Our target is a START-like domain-containing protein from Prevotellaceae.

Here is its sequence: MSKQQVLIERELQSNSKDRIWSIISDTDKLSRWIADEIQEEGKKLHFIWGDLQSSHDSRMATIAKKVKYHYIRLKWTDEEDPNAFLELRMEKSSISDNYVLFITDFAEPDDIDTMEDLWADNLDRLHQFSGL

And here is our starting nanobody, numbered sequentially along the chain: QVQLVESVGGLVQPGDSLRLSCAASGPSFNNYSMAWFRQVPGKEREFVSHINTDGFTFYADSVEGRFTISRDSAKRTVYLQMNTLAPEDTAAYYCAAKLAFRLGINAPSKYDSWGQGTLVTVSS

A model of the two together, with the target as the first chain:
Amino acid sequence: MSKQQVLIERELQSNSKDRIWSIISDTDKLSRWIADEIQEEGKKLHFIWGDLQSSHDSRMATIAKKVKYHYIRLKWTDEEDPNAFLELRMEKSSISDNYVLFITDFAEPDDIDTMEDLWADNLDRLHQFSGL
Amino acid sequence: QVQLVESVGGLVQPGDSLRLSCAASGPSFNNYSMAWFRQVPGKEREFVSHINTDGFTFYADSVEGRFTISRDSAKRTVYLQMNTLAPEDTAAYYCAAKLAFRLGINAPSKYDSWGQGTLVTVSS
Repeated sequence: MSKQQVLIERELQSNSKDRIWSIISDTDKLSRWIADEIQEEGKKLHFIWGDLQSSHDSRMATIAKKVKYHYIRLKWTDEEDPNAFLELRMEKSSISDNYVLFITDFAEPDDIDTMEDLWADNLDRLHQFSGL
Repeated sequence: QVQLVESVGGLVQPGDSLRLSCAASGPSFNNYSMAWFRQVPGKEREFVSHINTDGFTFYADSVEGRFTISRDSAKRTVYLQMNTLAPEDTAAYYCAAKLAFRLGINAPSKYDSWGQGTLVTVSS
């Protein structure tokens, strides 16, 4: 039962490494586009969709690796595939001088289209909150 | 996608209990939030209950205190224990699954996989 890698990329309208790093690594910023609330305790991140005080969905991740100005990699604690992770990576485009966001996620073959739609929705939220 | 099959429902009397199960086949069961919805002919699907991958549960007001949702990861099964059934609980009951990091636990459009439904009739 092996998941397949799903790679999503989006050029962001900024050449500021500090701004891009904050939107992929700061839990207050991440809660504006990937979730509705993120609670951090040590290396654990509790993602919440909806309102914690009413009906909500939630999922726990561990920060597996964090390299400032490059990427953050998470592993869901409920994940059974040892090769699966979620990674947000920033790289500067040599053509436009803007940063490109690379999202690496993993899905069963039948879930790939759904996963791509979920990230497209997240990236729309990123644009709405940040202009990126 | 996960495939979902509900247990056979039934015909019961008011005040009776009934337990529905929903067997999931396919990989990654632990990555899905699970829910039960119900539908009376001529009406839209109504949210009944939801269970997160973390095990947190949520209920519609109309069933809270009477119904209990649970999941068993080893058996890849979700259950709905329905106690103190009333005629207004008569409906087709559907099991549904979605990826855990999506909003809208009570919105049918947010669920990726559905069972075929099972009829529960509570006689008047």

The structures and outcomes we discuss are all computed predictions, plausible but untested by experiment.

## Variant 1: positions 56, 58 and 102

We begin by changing the binder's Phe56 to His, Phe58 to Tyr and Arg102 to Thr. In CDR2, Phe56 grazes target His46 and Ser58, while Phe58 rests on target Ser55 and His56. In CDR3, Arg102 lies against target Leu118 and forms a salt bridge with Asp121.

For this variant, predicted binding deteriorates sharply, so we keep the starting design. There is no reliable pose to inspect. Threonine cannot replace the salt bridge, which may matter, but the more polar rings could contribute too.

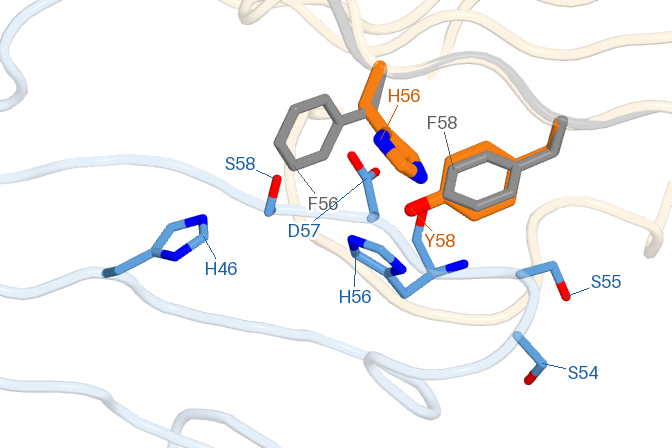
Phe58 to Tyr and Phe56 to His are overlaid on the earlier pose, with old side chains gray, new ones orange, and target residues, including His46, Ser55, His56 and Ser58, blue. Only one of the repeated predictions is pictured each time, with dashes for its possible hydrogen bonds; some don't hold up in repeat predictions, and the text doesn't count them.

## Variant 2: positions 33 and 58

Next come Ser33 to Gly and Phe58 to Asn. The binder's Ser33 hydrogen-bonds to target Asp57, right beside the stretch that Phe58 covers.

With these mutations, binding is expected to fall far below the starting design, which we retain. The model cannot place this binder with confidence, perhaps because both a hydroxyl and a broad ring are gone from the same patch.

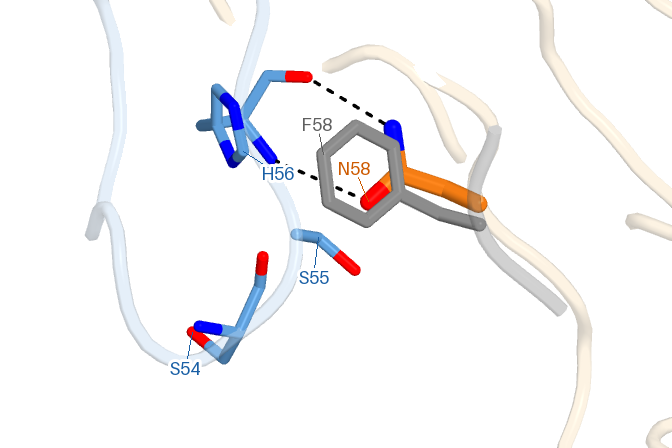
Phe58 to Asn is shown with target Ser54, Ser55 and His56.

## Variant 3: positions 100 and 112

Now take Ala100 to Gly and Asp112 to Leu, both in CDR3. Ala100 sits against target Arg59, and Asp112 only brushes target Thr114.

Honestly, this mutant looks like a big step backward in the prediction, and we leave it behind. No dependable pose emerges. Glycine may loosen the loop, though we cannot separate that from trading a charge for a greasy side chain.

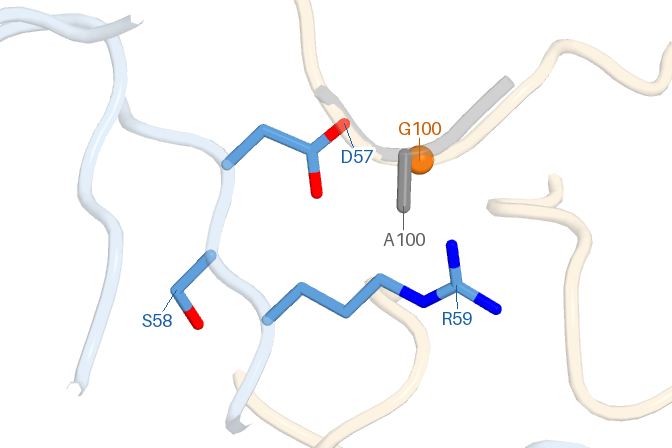
Ala100 to Gly appears beside target Asp57, Ser58 and Arg59.

## Variant 4: positions 31 and 102

What about Asn31 to Asp with Arg102 to Pro? Asn31, in CDR1, hydrogen-bonds to target Lys3 and Asp78. The binder's Arg102, remember, pairs with target Asp121.

This binder is predicted to badly underperform the starting design, which stays. Its placement is uncertain. Proline removes the positive charge and constrains the backbone, while the new aspartate might be repelled by target Asp78.

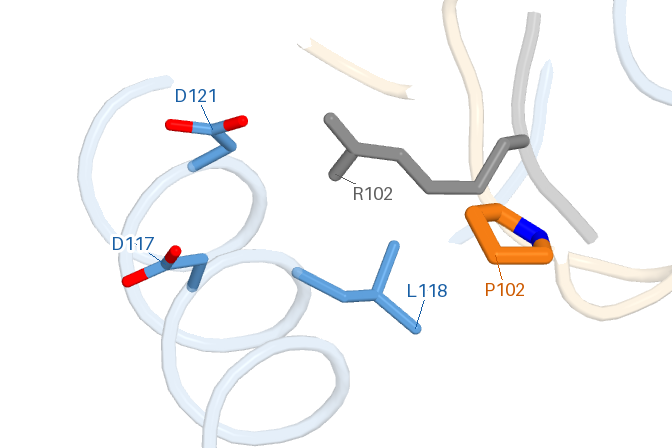
Arg102 to Pro is drawn with target Asp117, Leu118 and Asp121.

## Variant 5: positions 30 and 31

Here CDR1 receives Asn30 to His and Asn31 to Lys. The first asparagine hydrogen-bonds to target Glu80, the second to target Lys3 and Asp78.

The predicted effect on binding: a probable wash, so we stay with the starting design. His30 finds no lasting partner, and Lys31 sits near the like charge of target Lys3. The pose shifts, giving up some contacts while the binder's Phe56, Phe101 and Leu103 meet target His56, Arg59 and Arg125, respectively. Those gains may offset the losses, and neither asparagine seems essential.

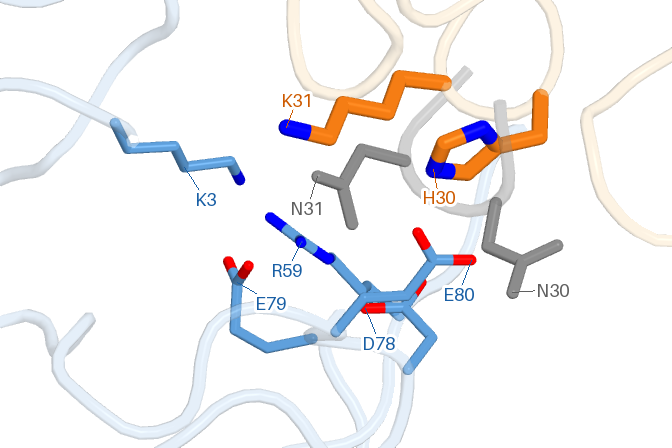
Asn30 to His and Asn31 to Lys are shown with target Lys3, Asp78 and Glu80.

## Variant 6: positions 27 and 112

Consider Pro27 to Ala with Asp112 to Phe. The binder's proline leans on target Met1 and Glu108, and its aspartate skims target Thr114.

Owing to this pair, the modelled complex weakens, and we keep neither mutation. Without a trustworthy pose, we can only suggest that proline helps shape CDR1, or that a large ring fits poorly at position 112.

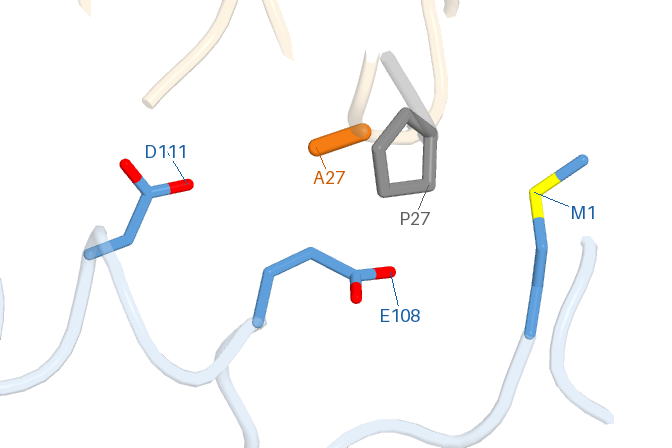
Pro27 to Ala is overlaid on the earlier pose, with target Met1, Glu108 and Asp111.

## Variant 7: positions 33 and 58

This time we have Ser33 to Thr and Phe58 to Leu. The binder's serine bonds to target Asp57, and its phenylalanine covers target Ser55 and His56.

For this variant, the model says binding probably deteriorates, so the starting design stands. The pose is unresolved. Both swaps preserve the general chemistry, which suggests that shape matters at one or both sites.

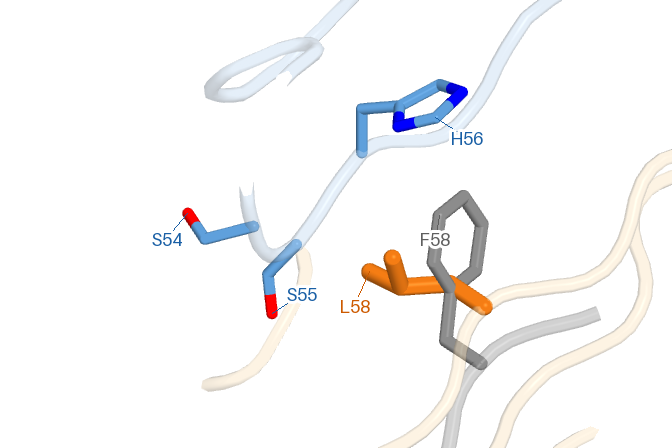
Phe58 to Leu appears with target Ser54, Ser55 and His56.

## Variant 8: positions 31, 33 and 101

Now we combine Asn31 to Ser, Ser33 to Asn and Phe101 to Met. The old CDR1 residues hydrogen-bond to target Lys3, Asp78 and Asp57. The binder's Phe101 presses against target Trp49 and Leu118, and its backbone bonds to that tryptophan.

Once all three are in, binding is expected to decrease relative to the starting design, and we discard them. No clear pose results. Asparagine may fit the Asp57 contact less well than serine, but we cannot single out one mutation.

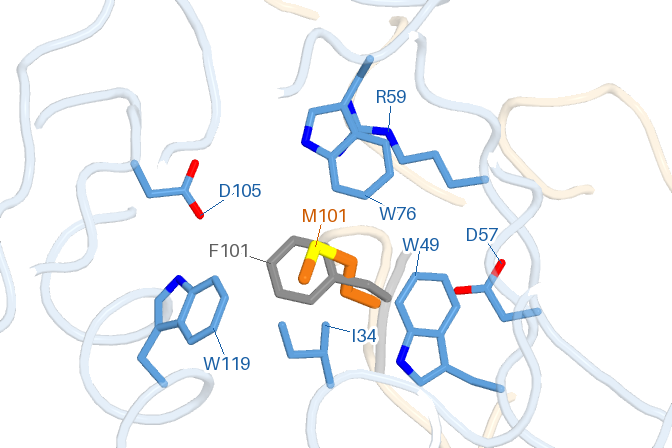
Phe101 to Met is shown among target residues including Trp49, Arg59 and Trp76.

## Variant 9: positions 99 and 105

Next are Leu99 to Asp and Ile105 to Leu, in CDR3. Leu99 touches target Thr114 and Leu118, while Ile105 lies along target Ser55, His56 and Asp57.

Frankly, the prediction makes this mutant look like a major setback, so neither change is kept. The model settles on no convincing arrangement. Putting a carboxylate against target Leu118 is plausibly costly, and the altered branching at 105 may add to that.

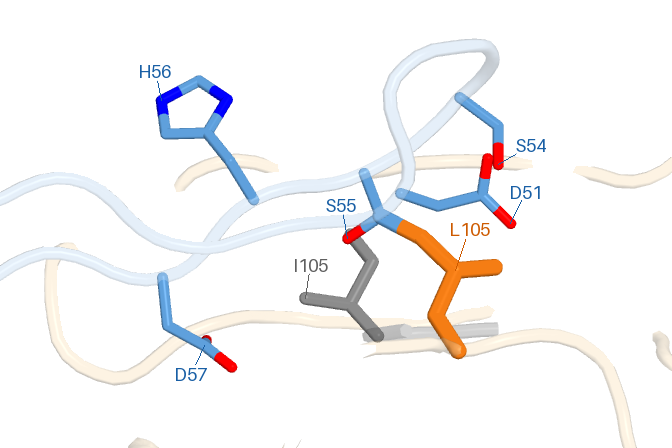
Ile105 to Leu is drawn near target Ser55, His56 and Asp57.

## Variant 10: positions 101 and 105

Take Phe101 to Met with Ile105 to Val. The binder's phenylalanine contacts target Trp49 and Leu118, and its isoleucine spans target Ser55 through Asp57.

The binder with this pair is predicted to outbind the starting design, and it becomes the best design so far. Met101 keeps the backbone bond to target Trp49 and nestles against Trp49 and Trp76. Val105 still touches target Ser55 and His56. The pose shifts, and the binder's Ser28 switches its hydrogen bond from target Glu108 to Asp111.

Flexible methionine may suit those tryptophans. But it was also in variant 8, so its companions evidently matter, and we credit the pair.

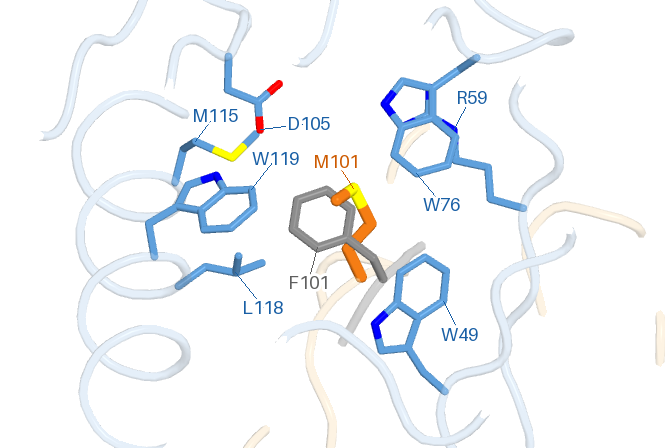
Phe101 to Met appears with target residues including Trp49, Trp76 and Leu118.

## Variant 11: positions 32 and 102

On that new background come Tyr32 to Ala and Arg102 to Ser. The binder's Tyr32 touches and hydrogen-bonds to target Asp111. Its Arg102 now bonds to the backbone of target Thr114, besides contacting Leu118 and Asp121.

The forecast on this target: probable severe impairment, so both mutations are dropped. We get no credible pose. Presumably such short side chains cannot reach the old partners on the target's helix.

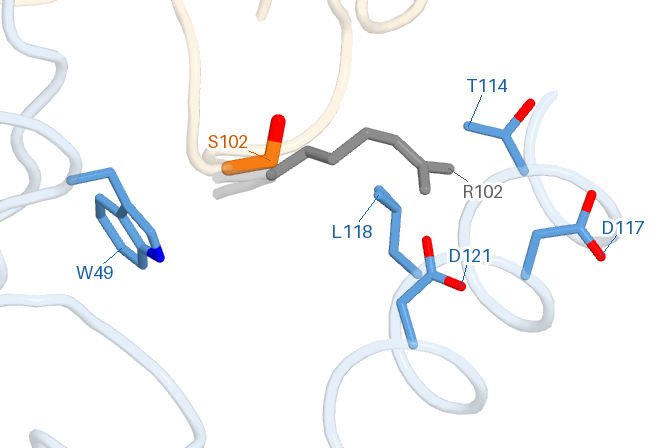
Arg102 to Ser is shown near target Thr114, Leu118 and Asp121.

## Variant 12: positions 100, 103 and 110

Here CDR3 takes Ala100 to Arg, Leu103 to Phe and Lys110 to Gln. In the current pose, Ala100 touches target Asp57, Leu103 meets target Ala35, Trp49 and Arg125, and Lys110 has no regular partner.

Owing to these mutations, the complex is predicted to strengthen, and we carry all three forward. Arg100 extends along target Asp57 and Arg59, bonds to the backbone of Ser58 and forms a salt bridge with Asp78. That may compensate for the like charge of Arg59 nearby. Phe103 spreads across target Trp33, Ile34, Ala35, Asp36 and Arg125, while Gln110 remains unengaged. The larger side chains probably fill the interface better, though none is tested alone.

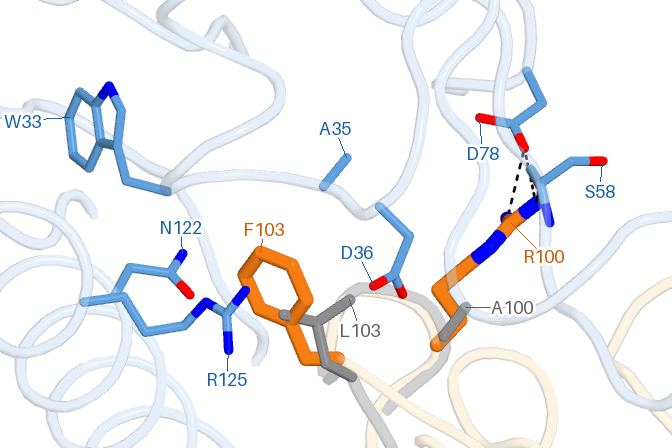
Leu103 to Phe and Ala100 to Arg are drawn with target residues including Trp33, Ala35, Ser58, Asp78 and Arg125.

## Variant 13: positions 58 and 103

Now try Phe58 to Leu and Phe103 to Tyr. The binder's Phe58 currently rests on target Ser54 and Ser55, and its Phe103 covers target Trp33 through Asp36, plus Arg125.

For this variant, computed binding declines, and both phenylalanines stay. Leu58 reaches only target Ser55, and Tyr103 only target Asp36. Despite some gains elsewhere, the binder's Arg100 and Arg102 lose their bonds to the target backbone. The added hydroxyl may displace the ring, while leucine offers less surface.

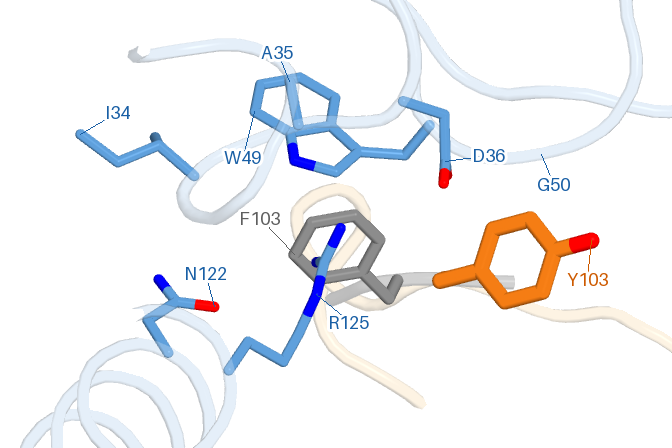
Phe103 to Tyr appears near target Ile34, Ala35, Asp36 and Arg125.

## Variant 14: positions 33 and 102

We turn to Ser33 to Tyr and Arg102 to Asn. The binder's serine bonds to target Asp57, and its arginine engages target Thr114, Leu118 and Asp121.

With both in place, binding is expected to drop below the best design so far, which we keep. Tyr33 still touches target Asp57 and Asn102 still touches target Leu118, but their predecessors' hydrogen bonds and salt bridge disappear. The binder's Lys98 also loses its salt bridge to target Asp57. Poorer pairing with those aspartates is a likely explanation.

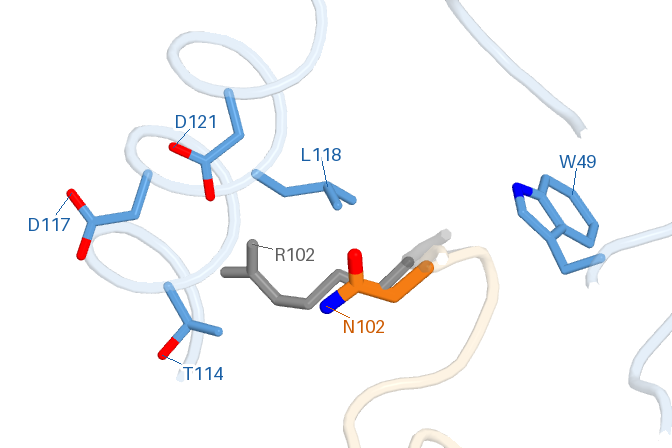
Arg102 to Asn is shown with target Thr114, Leu118 and Asp121.

## Variant 15: positions 99 and 107

Consider Leu99 to Trp and Ala107 to Asn. The binder's leucine sits on target Thr114 and Leu118, while its alanine makes no consistent contact.

Honestly, this mutant looks like an improvement in the model, and it becomes the best design so far. Trp99 lies against target Asp111 and Thr114, and the binder's Phe103 picks up target Trp49, although its Ser28 and Asp112 give up some packing. The broad indole may suit this partly polar helix surface. Asn107 finds no steady partner, but could influence the loop indirectly.

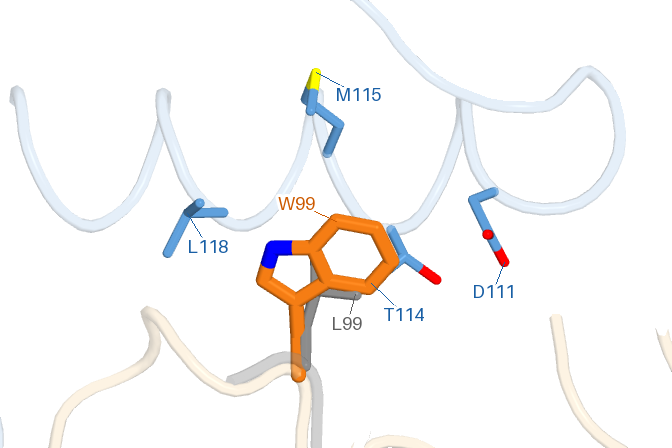
Leu99 to Trp is drawn with target Asp111, Thr114, Met115 and Leu118.

## Variant 16: positions 50, 53 and 101

Here we have His50 to Ser, Thr53 to Lys and Met101 to Ile. In the binder, His50 rests on target Ser55 and Thr53 grazes target Asp57. Met101 contacts target Trp49, Trp76 and Leu118, with its backbone bonded to Trp49.

This binder is predicted to fall far short of the best design so far, so we set it aside. Its pose is uncertain. Branched isoleucine may fit the tryptophans poorly, but either CDR2 mutation could also be responsible.

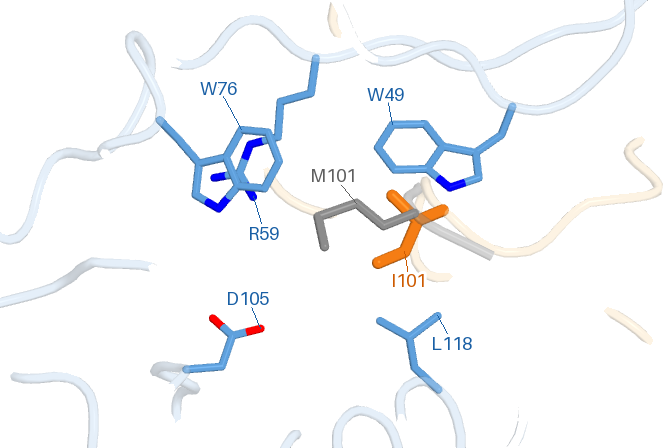
Met101 to Ile appears near target Trp49, Trp76 and Leu118.

## What the predictions favor

Our overall best is variant 15, predicted to bind far better than the start and modelled with a confident interface. It carries Leu99 to Trp, Ala100 to Arg, Phe101 to Met, Leu103 to Phe, Ile105 to Val, Ala107 to Asn and Lys110 to Gln, all in CDR3.

Here is its sequence: QVQLVESVGGLVQPGDSLRLSCAASGPSFNNYSMAWFRQVPGKEREFVSHINTDGFTFYADSVEGRFTISRDSAKRTVYLQMNTLAPEDTAAYYCAAKWRMRFGVNNPSQYDSWGQGTLVTVSS

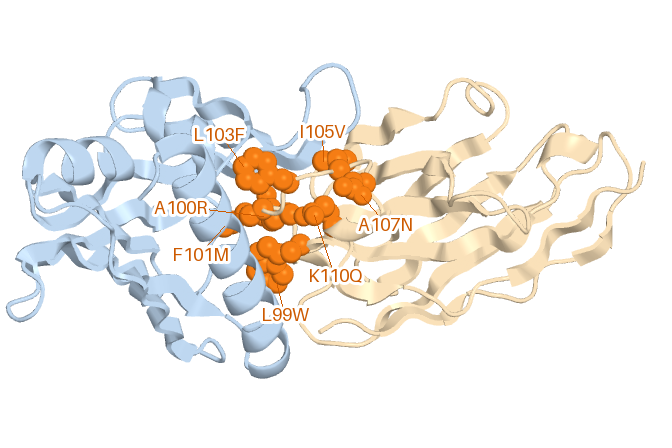
The whole final complex shows the target in pale blue and the binder in pale orange, with side chains changed from the start as orange spheres.

So what does this target want? Our mutations always come in groups, so preferences at single positions are inferences.

First, the predictions favor partners for its aspartates. The binder's Lys98, Arg100 and Arg102 bring long, positive side chains to target Asp57, Asp78 and Asp121, respectively. Small Ser33 offers a hydroxyl to target Asp57, as Ser28 and Tyr32 do to target Asp111.

Second, they favor well-fitted nonpolar surfaces. That means tryptophan at 99 on the target's helix, methionine at 101 against target Trp49 and Trp76, and phenylalanine at 103 across target Trp33 through Asp36. Around target Ser55, keep phenylalanine at 58 and a compact valine at 105.

And they argue against replacing the binder's Ser33 or Phe58, shortening its Arg102, putting an acid at 99 or isoleucine at 101, and adding a hydroxyl to the ring at 103.